Student: What surface does this minibinder cover on its target, a bacterial 7-methyl-GTP pyrophosphatase?

The target sequence is: MPRLILASTSAYRRELLARLRLPFDVARPEVDETPLPGEWPTYLAERLAVSKARVIAERELGAFVIGSDQVAELGDRALGKPGSRDGAIAQLGAMSGREVRFRTAVCVQRHGDAPRIAMDTTTVRFRPLALAEIERYVDAEQPLDCAGSFKSEGLGITLFEAIDSSDPTALVGLPLIATARLLREAGFVLP

The starting binder is: QQTAEELFDELMRIFDANPDNPKARRLREYFFEYYRYYREEGERTAADFSEFMLELLRRRLRE

Structure prediction before any mutation:
Amino acid sequence: MPRLILASTSAYRRELLARLRLPFDVARPEVDETPLPGEWPTYLAERLAVSKARVIAERELGAFVIGSDQVAELGDRALGKPGSRDGAIAQLGAMSGREVRFRTAVCVQRHGDAPRIAMDTTTVRFRPLALAEIERYVDAEQPLDCAGSFKSEGLGITLFEAIDSSDPTALVGLPLIATARLLREAGFVLP
Amino acid sequence: QQTAEELFDELMRIFDANPDNPKARRLREYFFEYYRYYREEGERTAADFSEFMLELLRRRLRE
Repeated sequence: MPRLILASTSAYRRELLARLRLPFDVARPEVDETPLPGEWPTYLAERLAVSKARVIAERELGAFVIGSDQVAELGDRALGKPGSRDGAIAQLGAMSGREVRFRTAVCVQRHGDAPRIAMDTTTVRFRPLALAEIERYVDAEQPLDCAGSFKSEGLGITLFEAIDSSDPTALVGLPLIATARLLREAGFVLP
Repeated sequence: QQTAEELFDELMRIFDANPDNPKARRLREYFFEYYRYYREEGERTAADFSEFMLELLRRRLRE
């Protein structure tokens, strides 16, 4: 069976991929994640997923490499990380009562092959949130390093009206339904 | 209930009265970062976000 590498240091992505019960290694992809001027969130997520897979595949000849990236989108703009307590509070206030889309891209690549790419879109619907609720959430979870200022797999679930998703693993960090499909297309046996 | 315009004007008045306060300056930046999305979506949405930011601003100025 060909060697499989996850081009990510995310514990969440590693735990998700482990559910497929394939042996794999992890590697840190060092890519510039800065958005290009005017770059749409879907293009950003796809480009970074491909870049992460490619930089590892170029070093690990013969291996299939999984790259992934996730961008939170309000309206037509990518949300950044809030960076501070009041930044997180303001960002959650901006999302209050609205839909936020998460674009999660995955790429499966072996050097010399065309990349195999998929995109999941998950819509998070926030309930109306009072300032006091947002402050309690931010102080409890401290999501200052999260684009969108929340963690859906933690206490953030209490902020939502609904999550509309075809694949619940995508919001966590890796769309496993699509990942398994791309791996089967690459010749892996799943199940 | 205040209109989006009334809430916006109140926010500007408070920001302009506190030009050297670092909390007010930071909240002004956050307000304008997101407010442009609401100007295009409608009166109620813009008013709701402005009311939220006004409440936050007033709280931070009280400590």

Tutor: The binder's second and third helices cover a target helix rich in alanine and glycine, along with nearby loops, a strand and part of another helix. All structures and binding outcomes here are computed, not measured. Residues we mention from Leu74 upward are the target's, and lower numbers are the binder's. Each variant is made from the best design so far, the incumbent, and compared with it.

Student: Assume Tyr34His and Asp48Pro are introduced. Tyr34, in helix 2, hydrogen-bonds to Gln91 and rests on Ala94; Asp48, in helix 3, has no stable contact. Is binding predicted to drop?

Tutor: Yes, sharply, and the binder can no longer be placed reliably. Histidine may fit poorly, or proline may disrupt the helix; the pair cannot separate these.

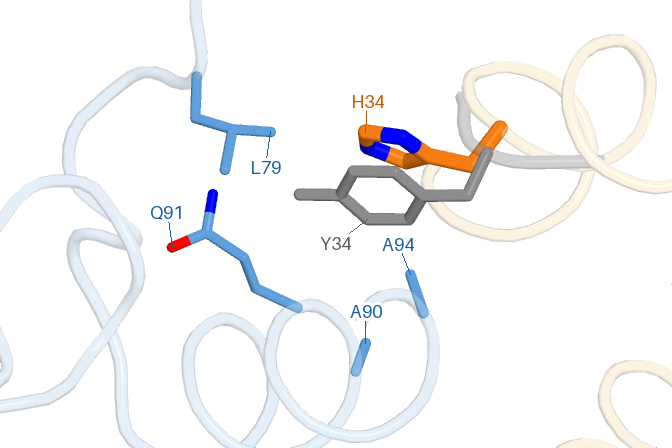
Tyr34His laid onto the earlier pose near Gln91 and Ala94, with the old side chain gray, the new one orange and target residues blue. Dashes in these pictures mark polar contacts in a single prediction; some don't hold up in repeat predictions, and the text doesn't count them.

Student: In helix 2, Tyr30 hydrogen-bonds to Ser84 and lies over Asp86, Gly87 and Ala90, while Glu41 forms a salt bridge with Arg98. Does Tyr30Leu with Glu41Asp improve recognition?

Tutor: Yes, predicted recognition improves, making this the incumbent. Leu30 covers the same patch, Arg26 takes over the Ser84 bond, and Asp41 makes no lasting contact. Leucine may sit more comfortably against this shallow surface.

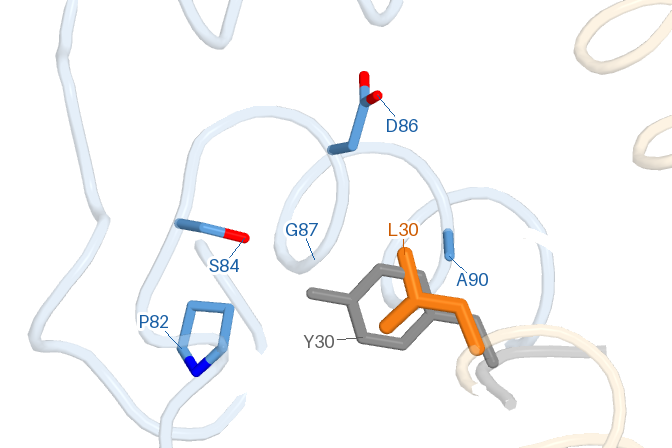
Tyr30Leu beside target Ser84, Asp86, Gly87 and Ala90.

Student: Also in helix 2, Arg36 lies against the similarly charged Arg77. Tyr37 touches Leu74, Arg77 and Leu79 and hydrogen-bonds to Ala78's backbone. Where does Arg36Ala with Tyr37His stand?

Tutor: About level in predicted binding, so the incumbent stays. Ala36 still touches Arg77, and His37 keeps similar packing with hydrogen bonds to Leu74 and Arg98. Arg26 loses Ser84, so gains and losses may cancel.

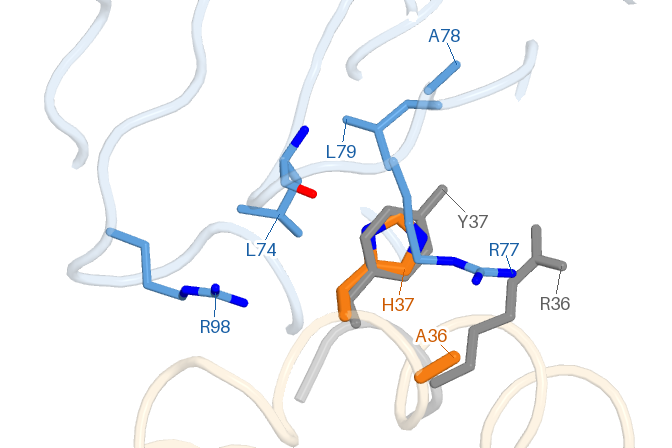
Tyr37His and Arg36Ala near target Leu74, Arg77, Leu79 and Arg98.

Student: Suppose Tyr34Gln comes with Phe52Val. Tyr34 contacts Ala90, Gln91 and Ala94; Phe52, in helix 3, nestles among Ile89, Gly93, Leu131 and Ile134. Is binding expected to fall?

Tutor: Yes, a long way, and no dependable bound arrangement emerges. Valine is probably too short for that hydrophobic site, though losing either ring could be responsible.

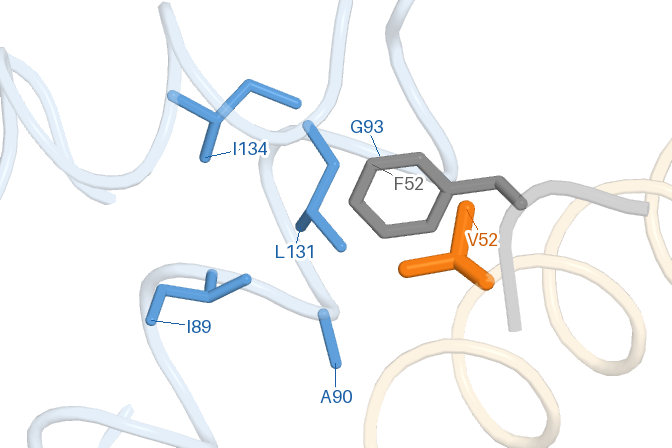
Phe52Val with target Ile89, Gly93, Leu131 and Ile134.

Student: In helix 3, Thr45 touches Arg98, and Phe49 covers Gly93 and Ala94. Does Thr45Tyr with Phe49Tyr confer better recognition?

Tutor: No, modelled recognition is essentially unchanged, and neither is kept. Both tyrosines preserve those contacts, although Tyr37 loses several. Position 49 apparently tolerates a hydroxyl on its ring.

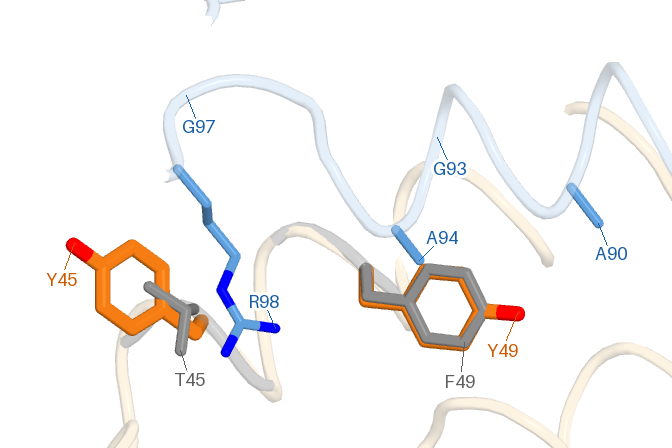
Phe49Tyr and Thr45Tyr near target Gly93, Ala94 and Arg98.

Student: How does Thr45Pro alone, replacing that neighbor of Arg98, compare with the incumbent?

Tutor: It is predicted to be level, so threonine stays. Proline only grazes Arg98, suggesting that this contact contributes little.

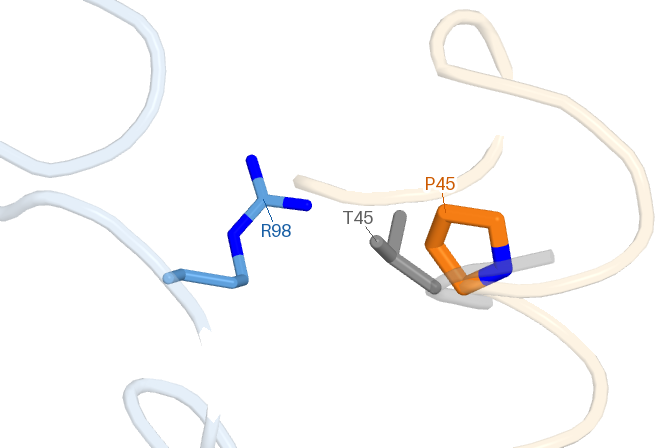
Thr45Pro beside target Arg98.

Student: Take Leu30Met, over Asp86, Gly87 and Ala90, with Phe52Trp, where phenylalanine bridges the two target helices. Is binding predicted to drop?

Tutor: Yes, it is. Met30 keeps leucine's contacts, but the binder shifts, and Trp52 meets Asp86, Ile89 and Ala90, leaving Leu131 and Ile134. The larger ring probably fits the original site poorly.

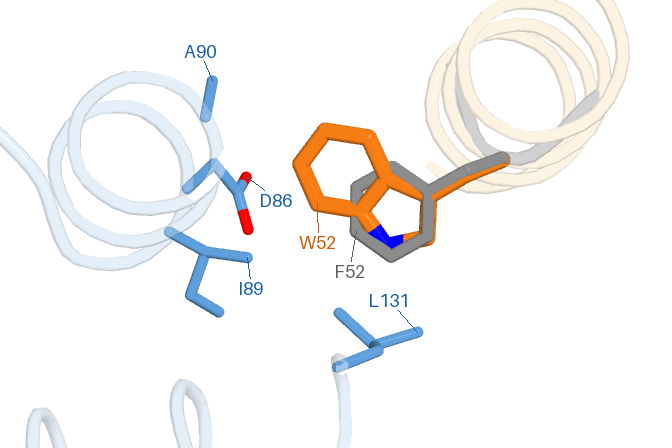
Phe52Trp near target Asp86, Ile89 and Ala90, with the old binder laid onto the new pose.

Student: Does Thr45Gln with Phe49Asn improve recognition, given threonine's contact with Arg98 and phenylalanine's with Gly93 and Ala94?

Tutor: No, computed recognition worsens. Gln45 still reaches Arg98, but Asn49 loses its hold, despite new contacts from Tyr35 nearby. Glycine and alanine leave a flat patch that likely suits a broad ring better than a small amide.

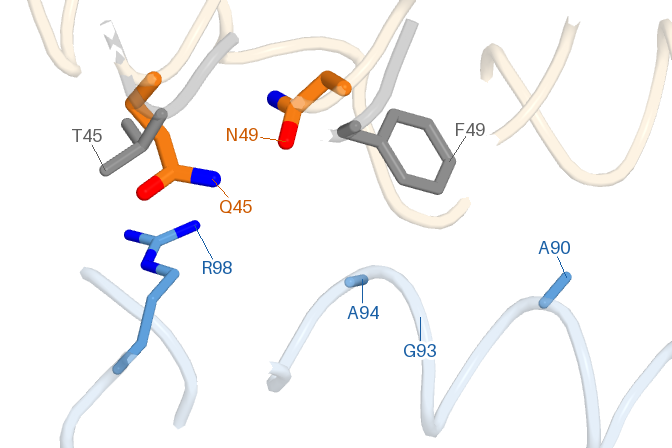
Phe49Asn and Thr45Gln near target Gly93, Ala94 and Arg98.

Student: Tyr34 hydrogen-bonds to Gln91, and Tyr37 lies along the loop around Arg77. Where does Tyr34Phe with Tyr37Pro rank?

Tutor: Far behind the incumbent in predicted binding. Phe34 touches Leu79, Gln91 and Ala94 without the hydrogen bond, and Pro37 scarcely reaches Arg77. Proline lacks a backbone amide hydrogen and may distort helix 2, though the missing hydroxyl could matter too.

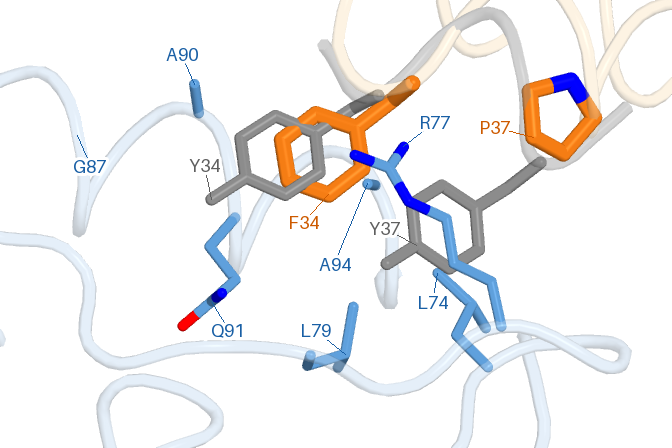
Tyr34Phe and Tyr37Pro near target Arg77, Leu79, Gln91 and Ala94.

Student: Assume Arg36Trp and Tyr37Leu replace the residues facing Arg77 and its loop. Should we expect weaker binding?

Tutor: Yes, much weaker in the prediction. The binder's placement is too uncertain for contacts to explain it, and neither mutation can be blamed alone.

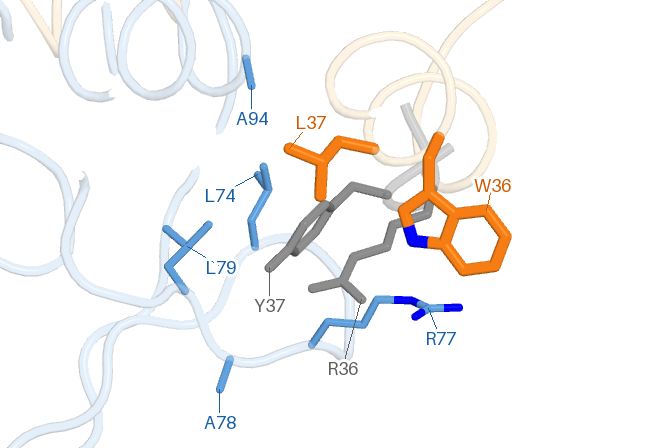
Tyr37Leu and Arg36Trp laid onto the earlier pose near target Leu74, Arg77 and Leu79.

Student: Leu27, in helix 2, touches Asp86, and Phe49 still covers Gly93 and Ala94. Does Leu27Phe with Phe49His help recognition?

Tutor: No, predicted recognition worsens greatly. Phe27 retains the Asp86 contact, but His49 finds no steady partner and Arg26 loses Ser84. A smaller, more polar ring may not suit the flat patch, though bulk at 27 could contribute.

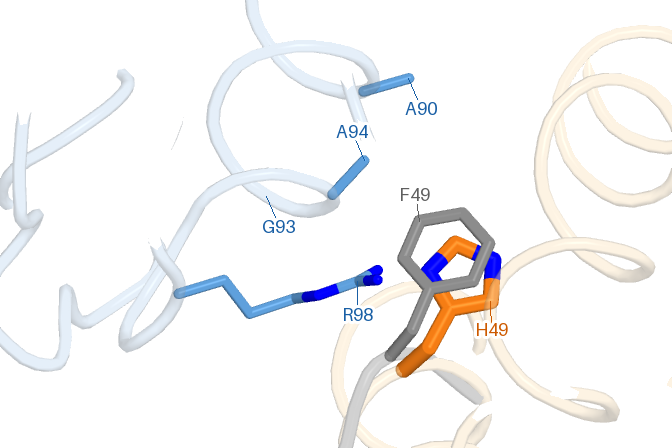
Phe49His near target Ala90, Gly93 and Ala94.

Student: Arg60, in helix 3, forms salt bridges with Asp86 and Glu135, close to Arg85. Where does Arg60Lys stand when paired with Phe49Glu on that flat patch?

Tutor: Far behind in modelled binding. Glu49 leaves the patch to pair with Arg98, Lys60 keeps Asp86 but loses Glu135, and Tyr37 sheds loop contacts. The new salt bridge apparently cannot repay those losses.

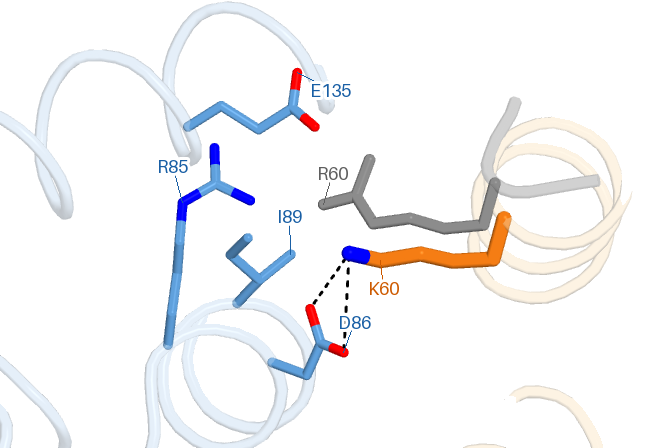
Arg60Lys near target Arg85, Asp86 and Glu135.

Student: Suppose Tyr37Asn alone removes the ring that touches Leu74, Arg77 and Leu79, along with the bond to Ala78. Is binding predicted to drop?

Tutor: No, it is predicted to rise, and this becomes the incumbent. Asn37 has no consistent target contact here, so the contacts do not explain the gain.

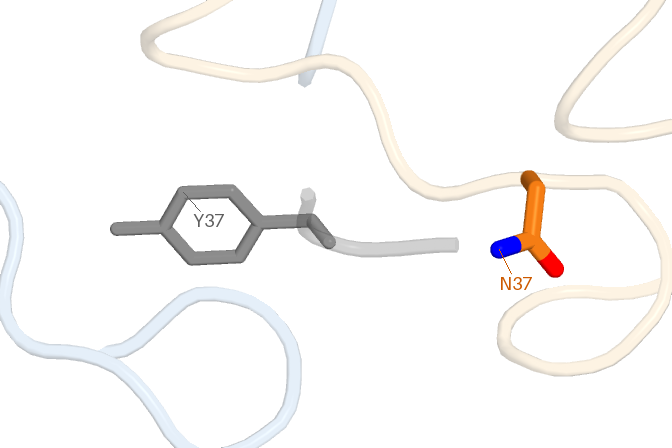
Tyr37Asn with the old binder laid onto the new pose and no target residue close enough to draw.

Student: Arg36 still lies against Arg77, while Tyr38, also in helix 2, has no stable contact in this incumbent. Does Arg36Glu with Tyr38Ala improve recognition?

Tutor: Yes, computed recognition improves, and both are carried forward. Glu36 only brushes Arg77, as Ala38 does Arg98, but Asn37 now hydrogen-bonds to Arg98 and Leu74's backbone. Less charge repulsion, less bulk, or both may let this stretch settle against the target.

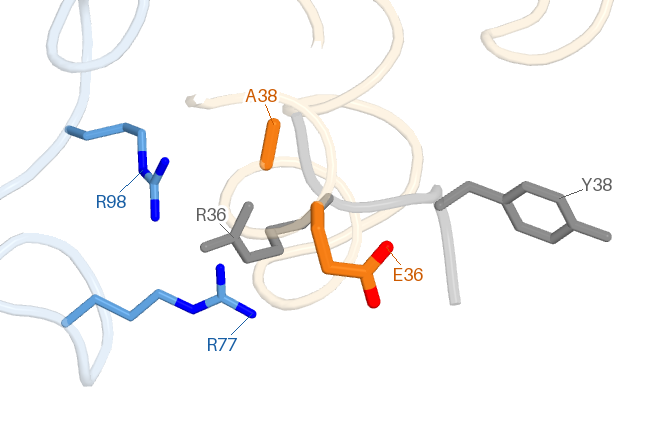
Arg36Glu and Tyr38Ala near target Arg77 and Arg98.

Student: Glu55, in helix 3, leans on Leu131. Where does Glu55Ile stand against the new incumbent?

Tutor: Level in predicted binding, so it is not kept. Isoleucine hardly reaches Leu131, so its hydrophobic surface probably goes unused.

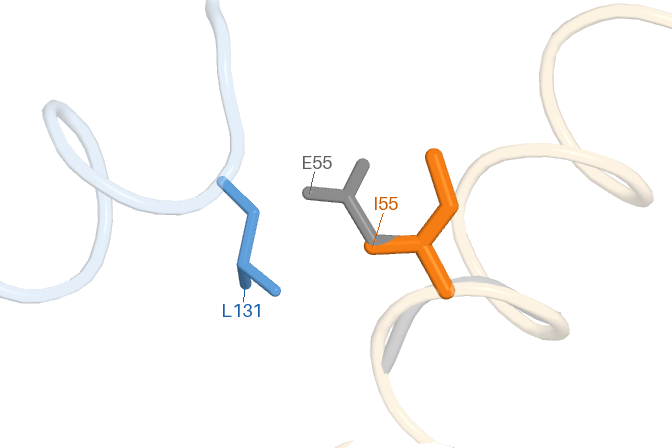
Glu55Ile beside target Leu131.

Student: Assume Leu30Tyr and Thr45Pro are introduced, where leucine covers Asp86, Gly87 and Ala90 and threonine touches Arg98. Is binding expected to decline?

Tutor: Yes, a decline is predicted. Tyr30 regains its Ser84 bond, Pro45 loses contact, and the partners of Arg98 rearrange, costing Asn37 its bond there. Since Thr45Pro alone is neutral in an earlier design, tyrosine is the likelier cause, though the background differs.

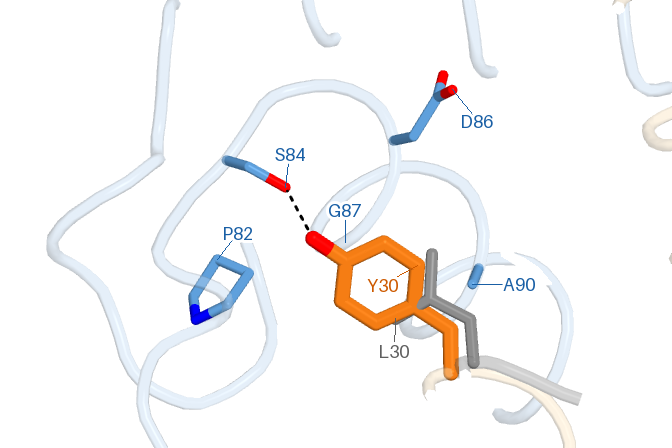
Leu30Tyr near target Ser84, Asp86, Gly87 and Ala90.

Student: Does Glu55Met, at the contact with Leu131, confer improved recognition?

Tutor: No, predicted recognition is about the same, and glutamate stays. Methionine only skims Leu131, again suggesting a peripheral position.

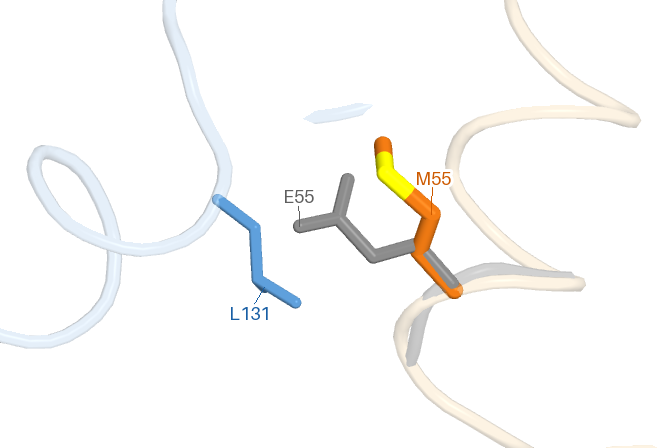
Glu55Met beside target Leu131.

Student: Asn37 hydrogen-bonds to Leu74 and Arg98, and Glu55 touches Leu131. Where does Asn37Tyr with Glu55Met stand?

Tutor: About level in the prediction, so the incumbent stays. Tyr37 recovers its loop packing and bonds to Ala78 and Arg98, while Met55 rests on Leu131. Asparagine's earlier advantage may depend on its neighbors, or methionine may compensate.

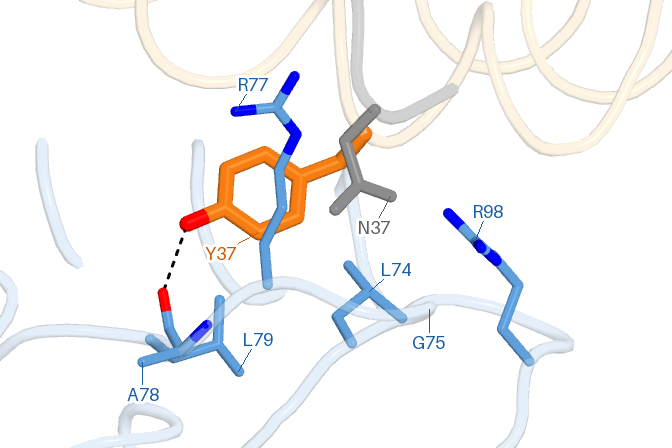
Asn37Tyr near target Leu74, Arg77, Ala78, Leu79 and Arg98.

Student: Which design is best overall?

Tutor: The one carrying Tyr30Leu, Arg36Glu, Tyr37Asn, Tyr38Ala and Glu41Asp. It is predicted to bind far better than the start, with a confidently modelled interface.

Its sequence is: QQTAEELFDELMRIFDANPDNPKARRLRELFFEYYENAREDGERTAADFSEFMLELLRRRLRE

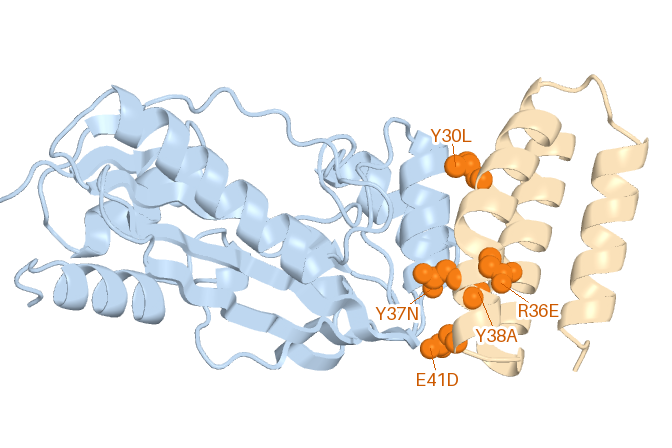
The whole final complex, with the target pale blue, the binder pale orange and side chains that differ from the start as orange spheres.

Student: What does this target want from a binder?

Tutor: The predictions favor an aromatic core: Tyr34 against Gln91 and Ala94, phenylalanine or tyrosine at 49 over Gly93 and Ala94, and Phe52 among Ile89, Leu131 and Ile134. Leucine appears preferable to tyrosine at 30, and Met53 and Leu56 extend the packing. These preferences come from paired mutations, so individual roles remain inferences.

Around that core, the best model pairs opposite charges: binder Glu40 and Asp41 meet target Arg77 and Arg98, while binder Arg59 and Arg60 face target Glu135 and Asp86. Glu36, Asn37 and Ala38 are favored together, although tyrosine can also serve at 37. Positions 45 and 55 tolerate change without evident benefit.

The predictions disfavor variants with smaller polar or charged residues at 34 or 49, valine or tryptophan at 52, proline at 37, or Trp36 with Leu37. An extra hydrogen bond or salt bridge is no guarantee of better predicted binding, especially when it replaces hydrophobic packing.